# Fitting a minibinder to a Tsi6 domain

The starting design is a 94-residue minibinder that lays its first helix against a largely helical surface of the target, a Tsi6 domain-containing protein from Azospirillum. All structures and binding outcomes here are computed, not measured.

Target sequence: MPDIATTDELRRLIAQAQAGVAALARREPENSWLTSIQRQLDHVDGAARDGATRLDRADELNFGLLASHYVDDVDPALAAELHAISAATRRLFGG

Starting binder: GTIKLLDEEYEITLKNGTKIRVKITAEIADKRTIELEINDDGTIEVKLKYKPKDEEILRKRAKNDADTIVSMIKRALNKGNLSFLKKFFSEFLQ

This is the structural model for those sequences.
Amino acid sequence: MPDIATTDELRRLIAQAQAGVAALARREPENSWLTSIQRQLDHVDGAARDGATRLDRADELNFGLLASHYVDDVDPALAAELHAISAATRRLFGG
Amino acid sequence: GTIKLLDEEYEITLKNGTKIRVKITAEIADKRTIELEINDDGTIEVKLKYKPKDEEILRKRAKNDADTIVSMIKRALNKGNLSFLKKFFSEFLQ
Repeated sequence: MPDIATTDELRRLIAQAQAGVAALARREPENSWLTSIQRQLDHVDGAARDGATRLDRADELNFGLLASHYVDDVDPALAAELHAISAATRRLFGG
Repeated sequence: GTIKLLDEEYEITLKNGTKIRVKITAEIADKRTIELEINDDGTIEVKLKYKPKDEEILRKRAKNDADTIVSMIKRALNKGNLSFLKKFFSEFLQ
């Protein structure tokens, strides 16, 4: 995945990841981990849309960990996207 | 056979000033797991196992996952609630 440099680039990758997570959630509609990822992506997308310089409740984000230890088994490309988003979120909103 | 992806020690400072040592190791194995143990000296030890994949990719993931886990441990300890962490990690082990 290319390095994400701007919030516009982050939002585009989030939209792509949201579509992928939604597809998985349709196959596993009661999977709370997928629901958690959806809420976390919505939260990050909202901050990016609003031009925030810091992310509220950033310490509650764990979707990168879920990508490493769950999503990678079922959709490795989506897991890579989620990991790229996680890294960019830390870089763009962490400092 | 194992390939070591990460072997790092972290120090977290809780809101009350207490310092907690966290040791995180990660390796490639035939299964994926997250195991958390609290040693007799109060050090929290976390062992990560990943299924085989490109080593460079896994080293980056392990580093990011370790940062996430340290943050989760700090938040849980500040709230006095390790039960949440034990439940979360047991779901990965199942």

Along binder helix 1, R61 forms a salt bridge with target D72, N64 and T68 hydrogen-bond to target R90, and D65 and I69 rest against target L65. From the binder's loops, R32 and K51 pair with target D73, and K53 with target D72. Strand residues I34 and Y50 meet target H69, while E91 and F92 in helix 2 reach target W33.

Each variant is compared with the reference, the best design so far. Residues belong to the binder unless marked as the target's.

## Helix 1 and the loops

Variant 1. What does R61->N + S71->R, both in helix 1, do to the starting design?

Prediction: Computed affinity is about the same, and the reference stays. N61 keeps the contact with target H83 but loses the bridge to target D72. R71 lies against target D59, yet also near the like charge of target R90. Either these changes matter little or they cancel.

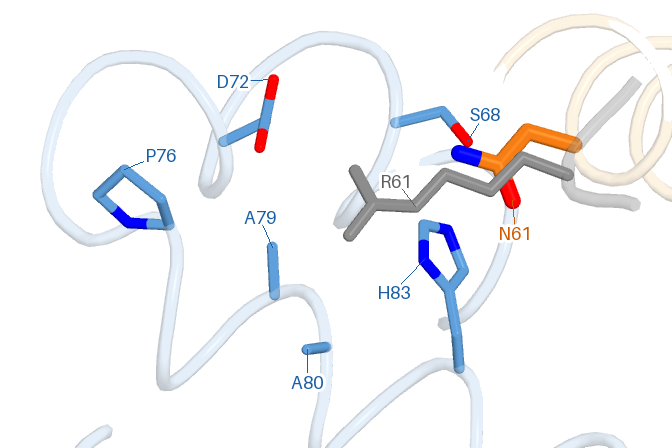
R61->N near target D72 and H83, with the old side chain gray, the new one orange and target residues blue. These views use one predicted model apiece and draw its polar contacts as dashes; the discussion ignores those that don't recur across predictions.

Variant 2. How does R32->M + Y50->Q fare?

Prediction: The pair is computed to be strongly unfavorable. In its loop, R32 bridges to target D73 and hydrogen-bonds to the backbone of target H69, a residue that Y50 also meets from strand 4. Neither replacement holds a lasting contact, and I34 leaves target L65. Removing both a complementary charge and an aromatic surface probably loosens this region.

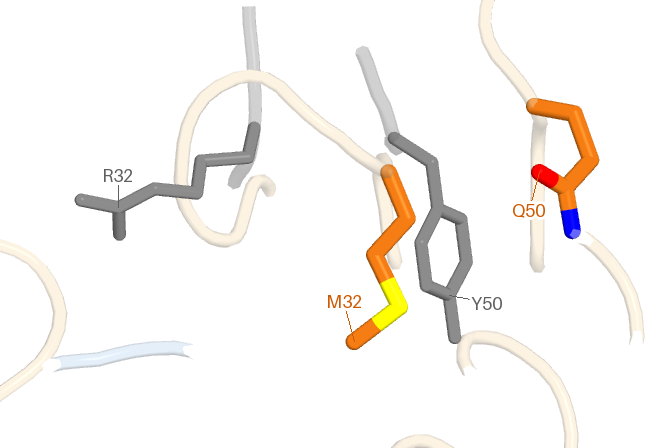
R32->M + Y50->Q, with the old binder overlaid on the new pose and no target residue near enough to draw.

Variant 3. What follows from R32->G + K63->E + S90->T?

Prediction: The predicted effect is very negative. The variant cannot be placed reliably on the target, so its contacts are unknown. Of the three original residues, only R32 engages the target. Glycine, with no side chain to reach target D73, is the natural suspect, though the helix edits may contribute.

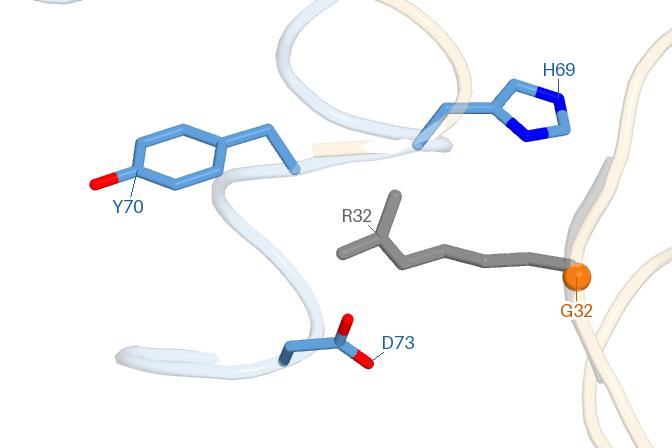
R32->G, overlaid on the earlier pose beside target H69, Y70 and D73.

## The two helices and neighboring strands

Variant 4. What happens with D67->L + F88->N, one edit in each helix?

Prediction: Predicted affinity is higher, and this becomes the reference. D67 only grazes target R90, whereas L67 settles against it. Arginine has a hydrocarbon stem beneath its charged tip, which may suit leucine. N88 gives up faint contacts with target N62 and L66. Elsewhere, R32 adds a bridge to target D72 and moves its hydrogen bond to the backbone of target S68, while F92 leaves target H69. Neither edit can take sole credit.

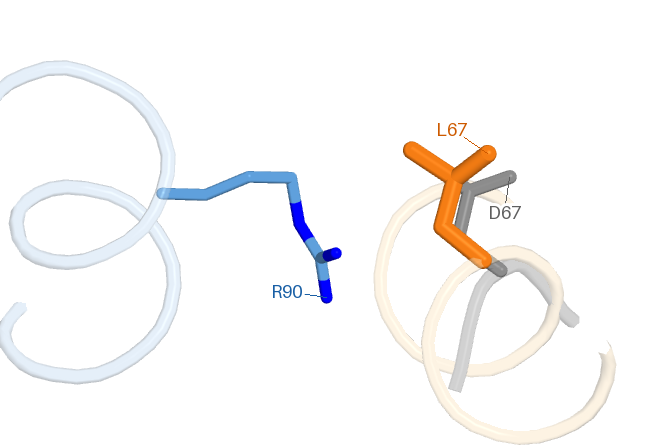
D67->L beside target R90.

Variant 5. How does I34->V + R61->Y + N88->Y compare?

Prediction: Together the edits are expected to help, and all three are carried into the reference. V34 in strand 3 keeps target H69 but loses target L65. Y61 gives up the bridge to target D72 and offers an aromatic ring to target H83. Y88 reaches far enough to hydrogen-bond to target N62, which M72 now also touches. The tyrosines plausibly supply the gain, although neither is tested alone.

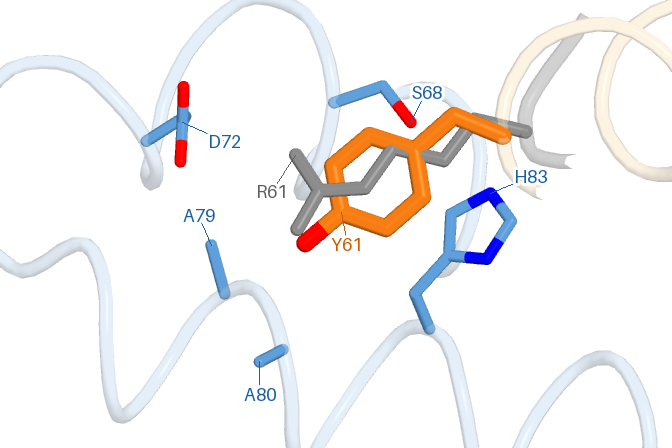
R61->Y among target S68, D72, A79, A80 and H83.

Variant 6. What is the effect of L36->V + F92->L?

Prediction: Modelled affinity is lower. Position 36 in strand 3 has no regular partner in either form. F92 rests against target W33, but L92 instead meets target L65, L66 and Y70, with a backbone hydrogen bond to the last. M72 also leaves target N62. The new contacts may not make up for separating two aromatic side chains.

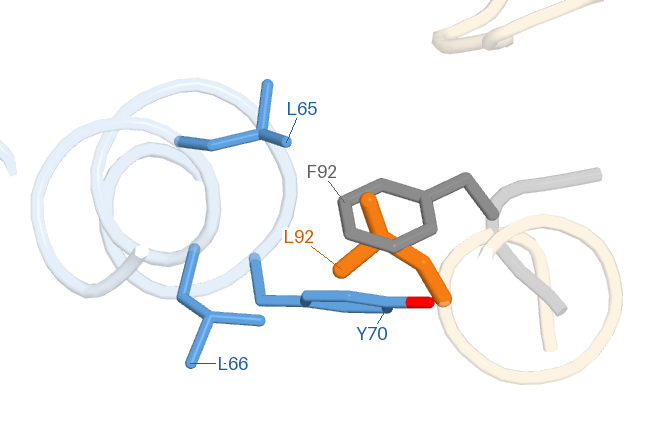
F92->L near target L65, L66 and Y70, with the old binder overlaid on the new pose.

Variant 7. Where does L48->N + L67->D lead?

Prediction: It is expected to hurt greatly. N48 in strand 4 loses a light touch on target H69, and D67 no longer holds target R90. The binder shifts, and R32 loses its links to target S68 and D72. Replacing two leucines with polar residues seems to disturb how the binder sits.

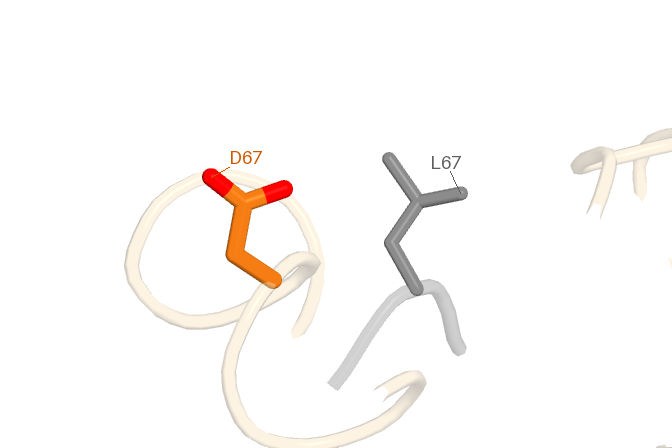
L67->D, with the old binder overlaid on the new pose and no target residue within drawing range.

Variant 8. What does Y61->R + L67->D + Y88->F do?

Prediction: Restoring these starting residues is computed to be highly unfavorable. R61 regains its bridge to target D72, but R32 loses its own. D67 leaves target R90, and F88, lacking the hydroxyl that bonds to target N62, rests on target W33 instead. A recovered salt bridge apparently cannot offset these losses.

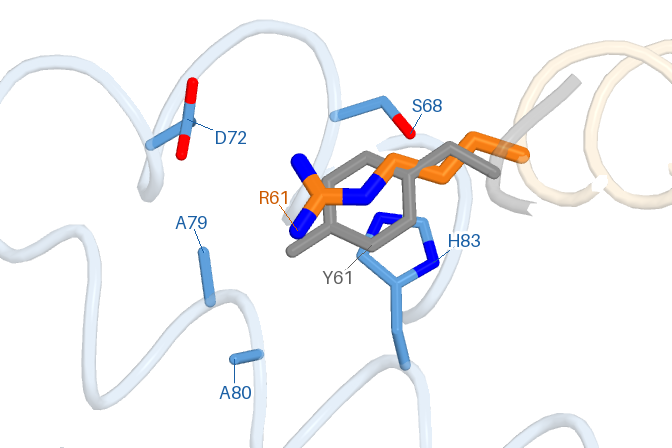
Y61->R near target S68, D72 and H83.

## Helix 1 opposite target R90

Variant 9. How does K63->E + L67->D turn out?

Prediction: Predicted affinity is much lower. Position 63 has no stable target contact before or after, and D67 still lies against target R90, so the direct contacts explain little. Leucine may offer a better nonpolar fit, and it generally supports a helix better than aspartate does.

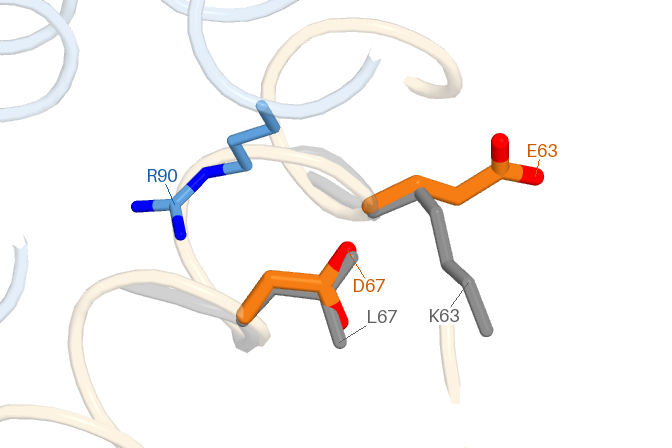
K63->E + L67->D, shown with target R90.

Variant 10. What comes of T33->S + N64->D?

Prediction: The predicted effect is roughly neutral, so the edits are not kept. Position 33 in strand 3 skims target H69 either way. D64 retains a hydrogen bond to target S86, adds one to target H83 and forms a salt bridge with target R90, but leaves target A87. M72 also leaves target N62. The cost of stripping water from a charge may offset the new attraction.

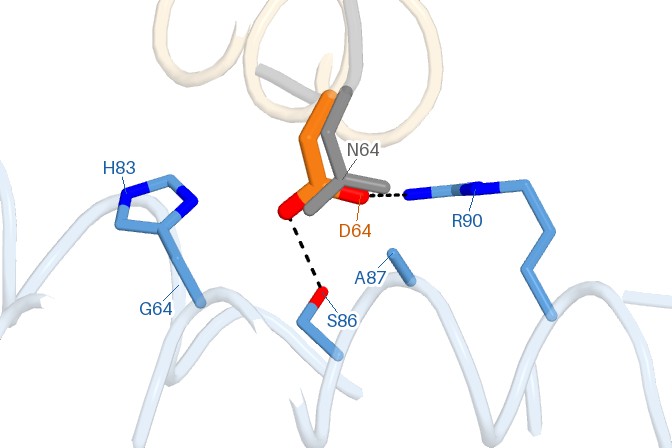
N64->D among target H83, S86, A87 and R90.

Variant 11. What about I57->Q + L67->D?

Prediction: A large negative effect is predicted. Q57 gains only a marginal contact with target A80, D67 remains against target R90, and M72 parts from target N62. That last loss also occurs in neutral variant 10, so it is an unlikely explanation alone. Suspicion falls on L67->D, shared with variants 7, 8 and 9.

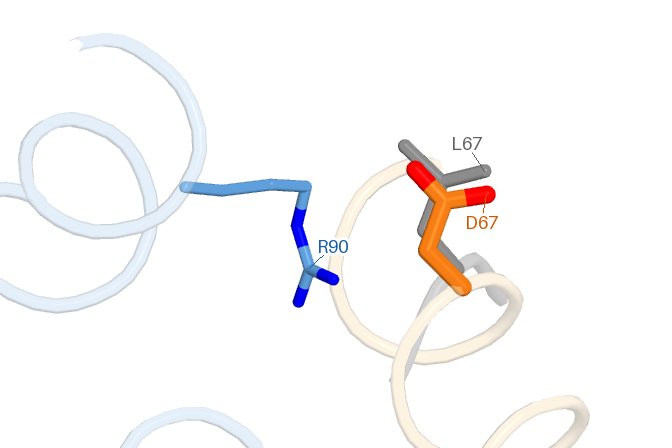
L67->D next to target R90.

## The target's acidic patches and their surroundings

Variant 12. What results from K53->A + L67->V + R75->A?

Prediction: Computed affinity is far lower. The alanines remove salt bridges from loop residue K53 to target D72 and from helix residue R75 to target E60, although A75 still touches target D59. V67 keeps contact with target R90, but valine is shorter than leucine and less suited to helices. Any of the three edits could contribute.

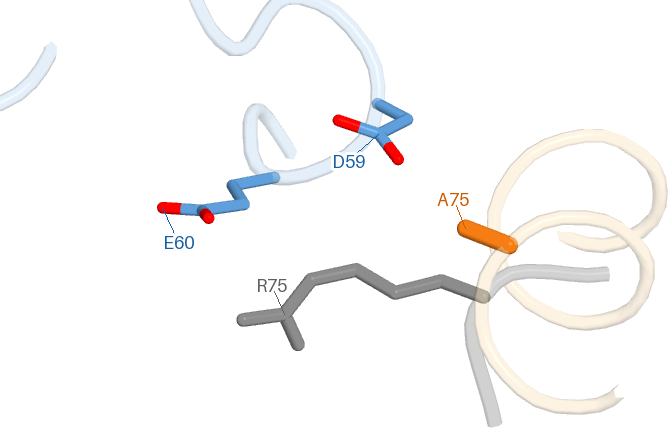
R75->A beside target D59 and E60.

Variant 13. How does the design respond to K53->H + M72->Q?

Prediction: The combination is expected to hurt substantially. Histidine is shorter than lysine and mostly uncharged, and H53 merely brushes target D72 where K53 forms a bridge. In helix 1, Q72 trades methionine's contact with target N62 for a hydrogen bond to the backbone of target D59, which appears to be too little compensation.

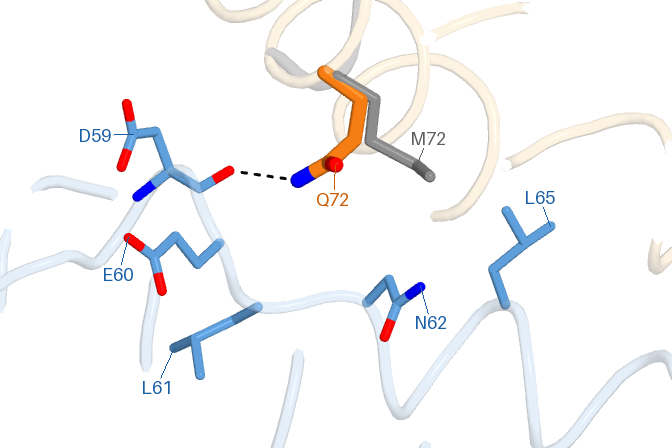
M72->Q near target D59, E60, N62 and L65.

Variant 14. What does R32->Y + L67->W bring?

Prediction: The pair is computed to be unfavorable. Y32 lies against target S68 and H69 but cannot replace arginine's bridges to target D72 and D73. W67 still meets target R90, while M72 and Y88 lose their links to target N62. The missing charge at position 32 is a plausible cause, consistent with the methionine and glycine variants.

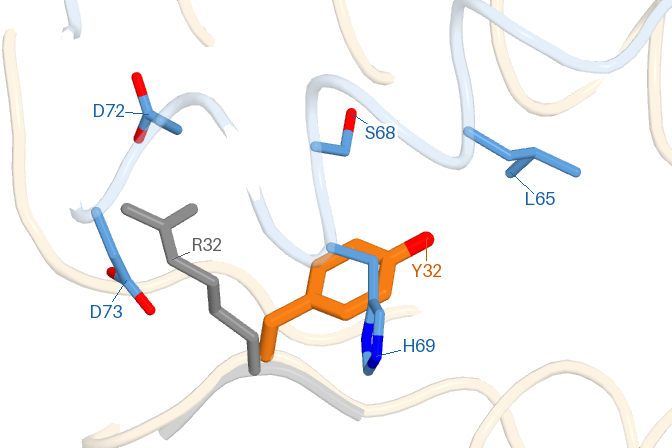
R32->Y among target S68, H69, D72 and D73.

Variant 15. How does Y61->R + F89->Y perform?

Prediction: The predicted effect is strongly negative. R61 keeps target H83 and again bridges to target D72, and Y89 in helix 2 makes fuller contact with target L65 than F89 does. N64 loses target A87, but the contacts hardly explain so large a drop. Tyrosine may fit position 61 better, or the hydroxyl at position 89 may be costly to bury.

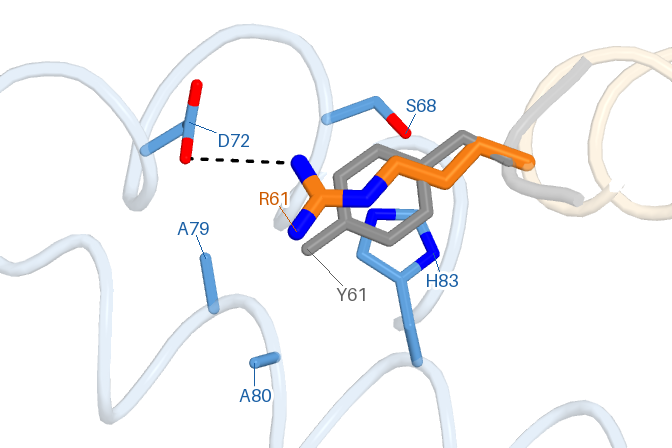
Y61->R beside target D72, A79, A80 and H83.

Variant 16. What is the outcome of K53->H + E91->L?

Prediction: Modelled affinity is much lower. In the reference, E91 already lacks a persistent target contact, and L91 gains none. H53 again forfeits the bridge to target D72. Together with variants 12 and 13, this suggests that lysine's charge matters, although it is never edited alone.

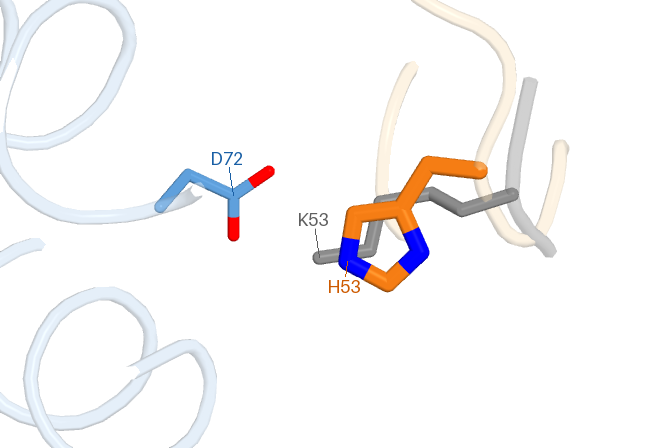
K53->H beside target D72.

Variant 17. What happens with L48->N + I57->Q + L67->D?

Prediction: These edits are expected to hurt. N48 now hydrogen-bonds to target H69, Q57 grazes target A80, and D67 stays against target R90. Losing leucine at position 67 is again the likely cost. The drop is smaller than in variants 7 and 11, perhaps because of the new hydrogen bond.

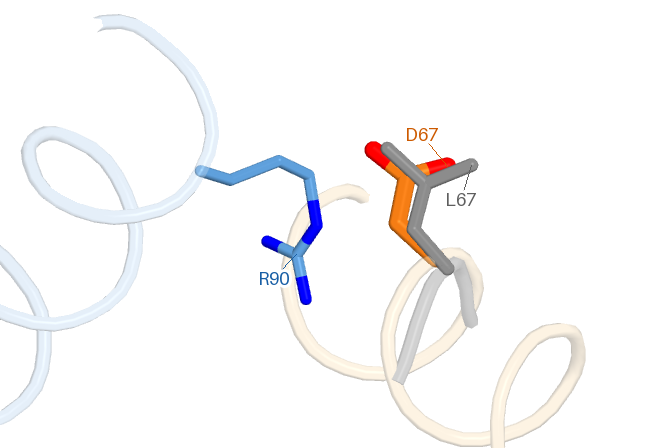
L67->D, shown with target R90.

## The whole interface

The best design is variant 5, with predicted affinity far higher than at the start. Its net edits are I34->V + R61->Y + D67->L + F88->Y.

Final binder: GTIKLLDEEYEITLKNGTKIRVKITAEIADKRTVELEINDDGTIEVKLKYKPKDEEILRKYAKNDALTIVSMIKRALNKGNLSFLKKYFSEFLQ

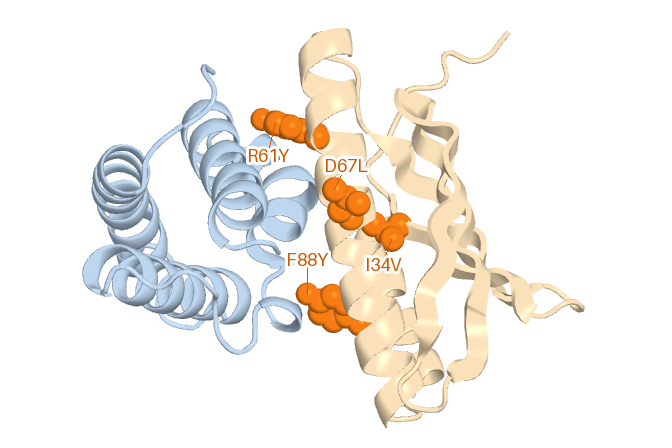
The final complex, with the target pale blue, the binder pale orange and side chains that differ from the start as orange spheres.

The predictions favor long, positive side chains facing the target's acids: R32, K51 and K53 at target D72 and D73, and R75 at target E60. On helix 1 they favor leucine at position 67 against target R90 and tyrosine at position 61 against target H83, alongside hydrogen bonds from N64, D65 and T68 and nonpolar contacts from I69 and M72. On helix 2 they favor aromatic residues, with Y88 bonding to target N62 and F92 resting on target W33.

Because the edits come in groups, these preferences are inferences. The computed results argue against removing the charge at positions 32 and 53, putting aspartate at position 67 or returning arginine to position 61, even where a nearby opposite charge makes such a residue look attractive.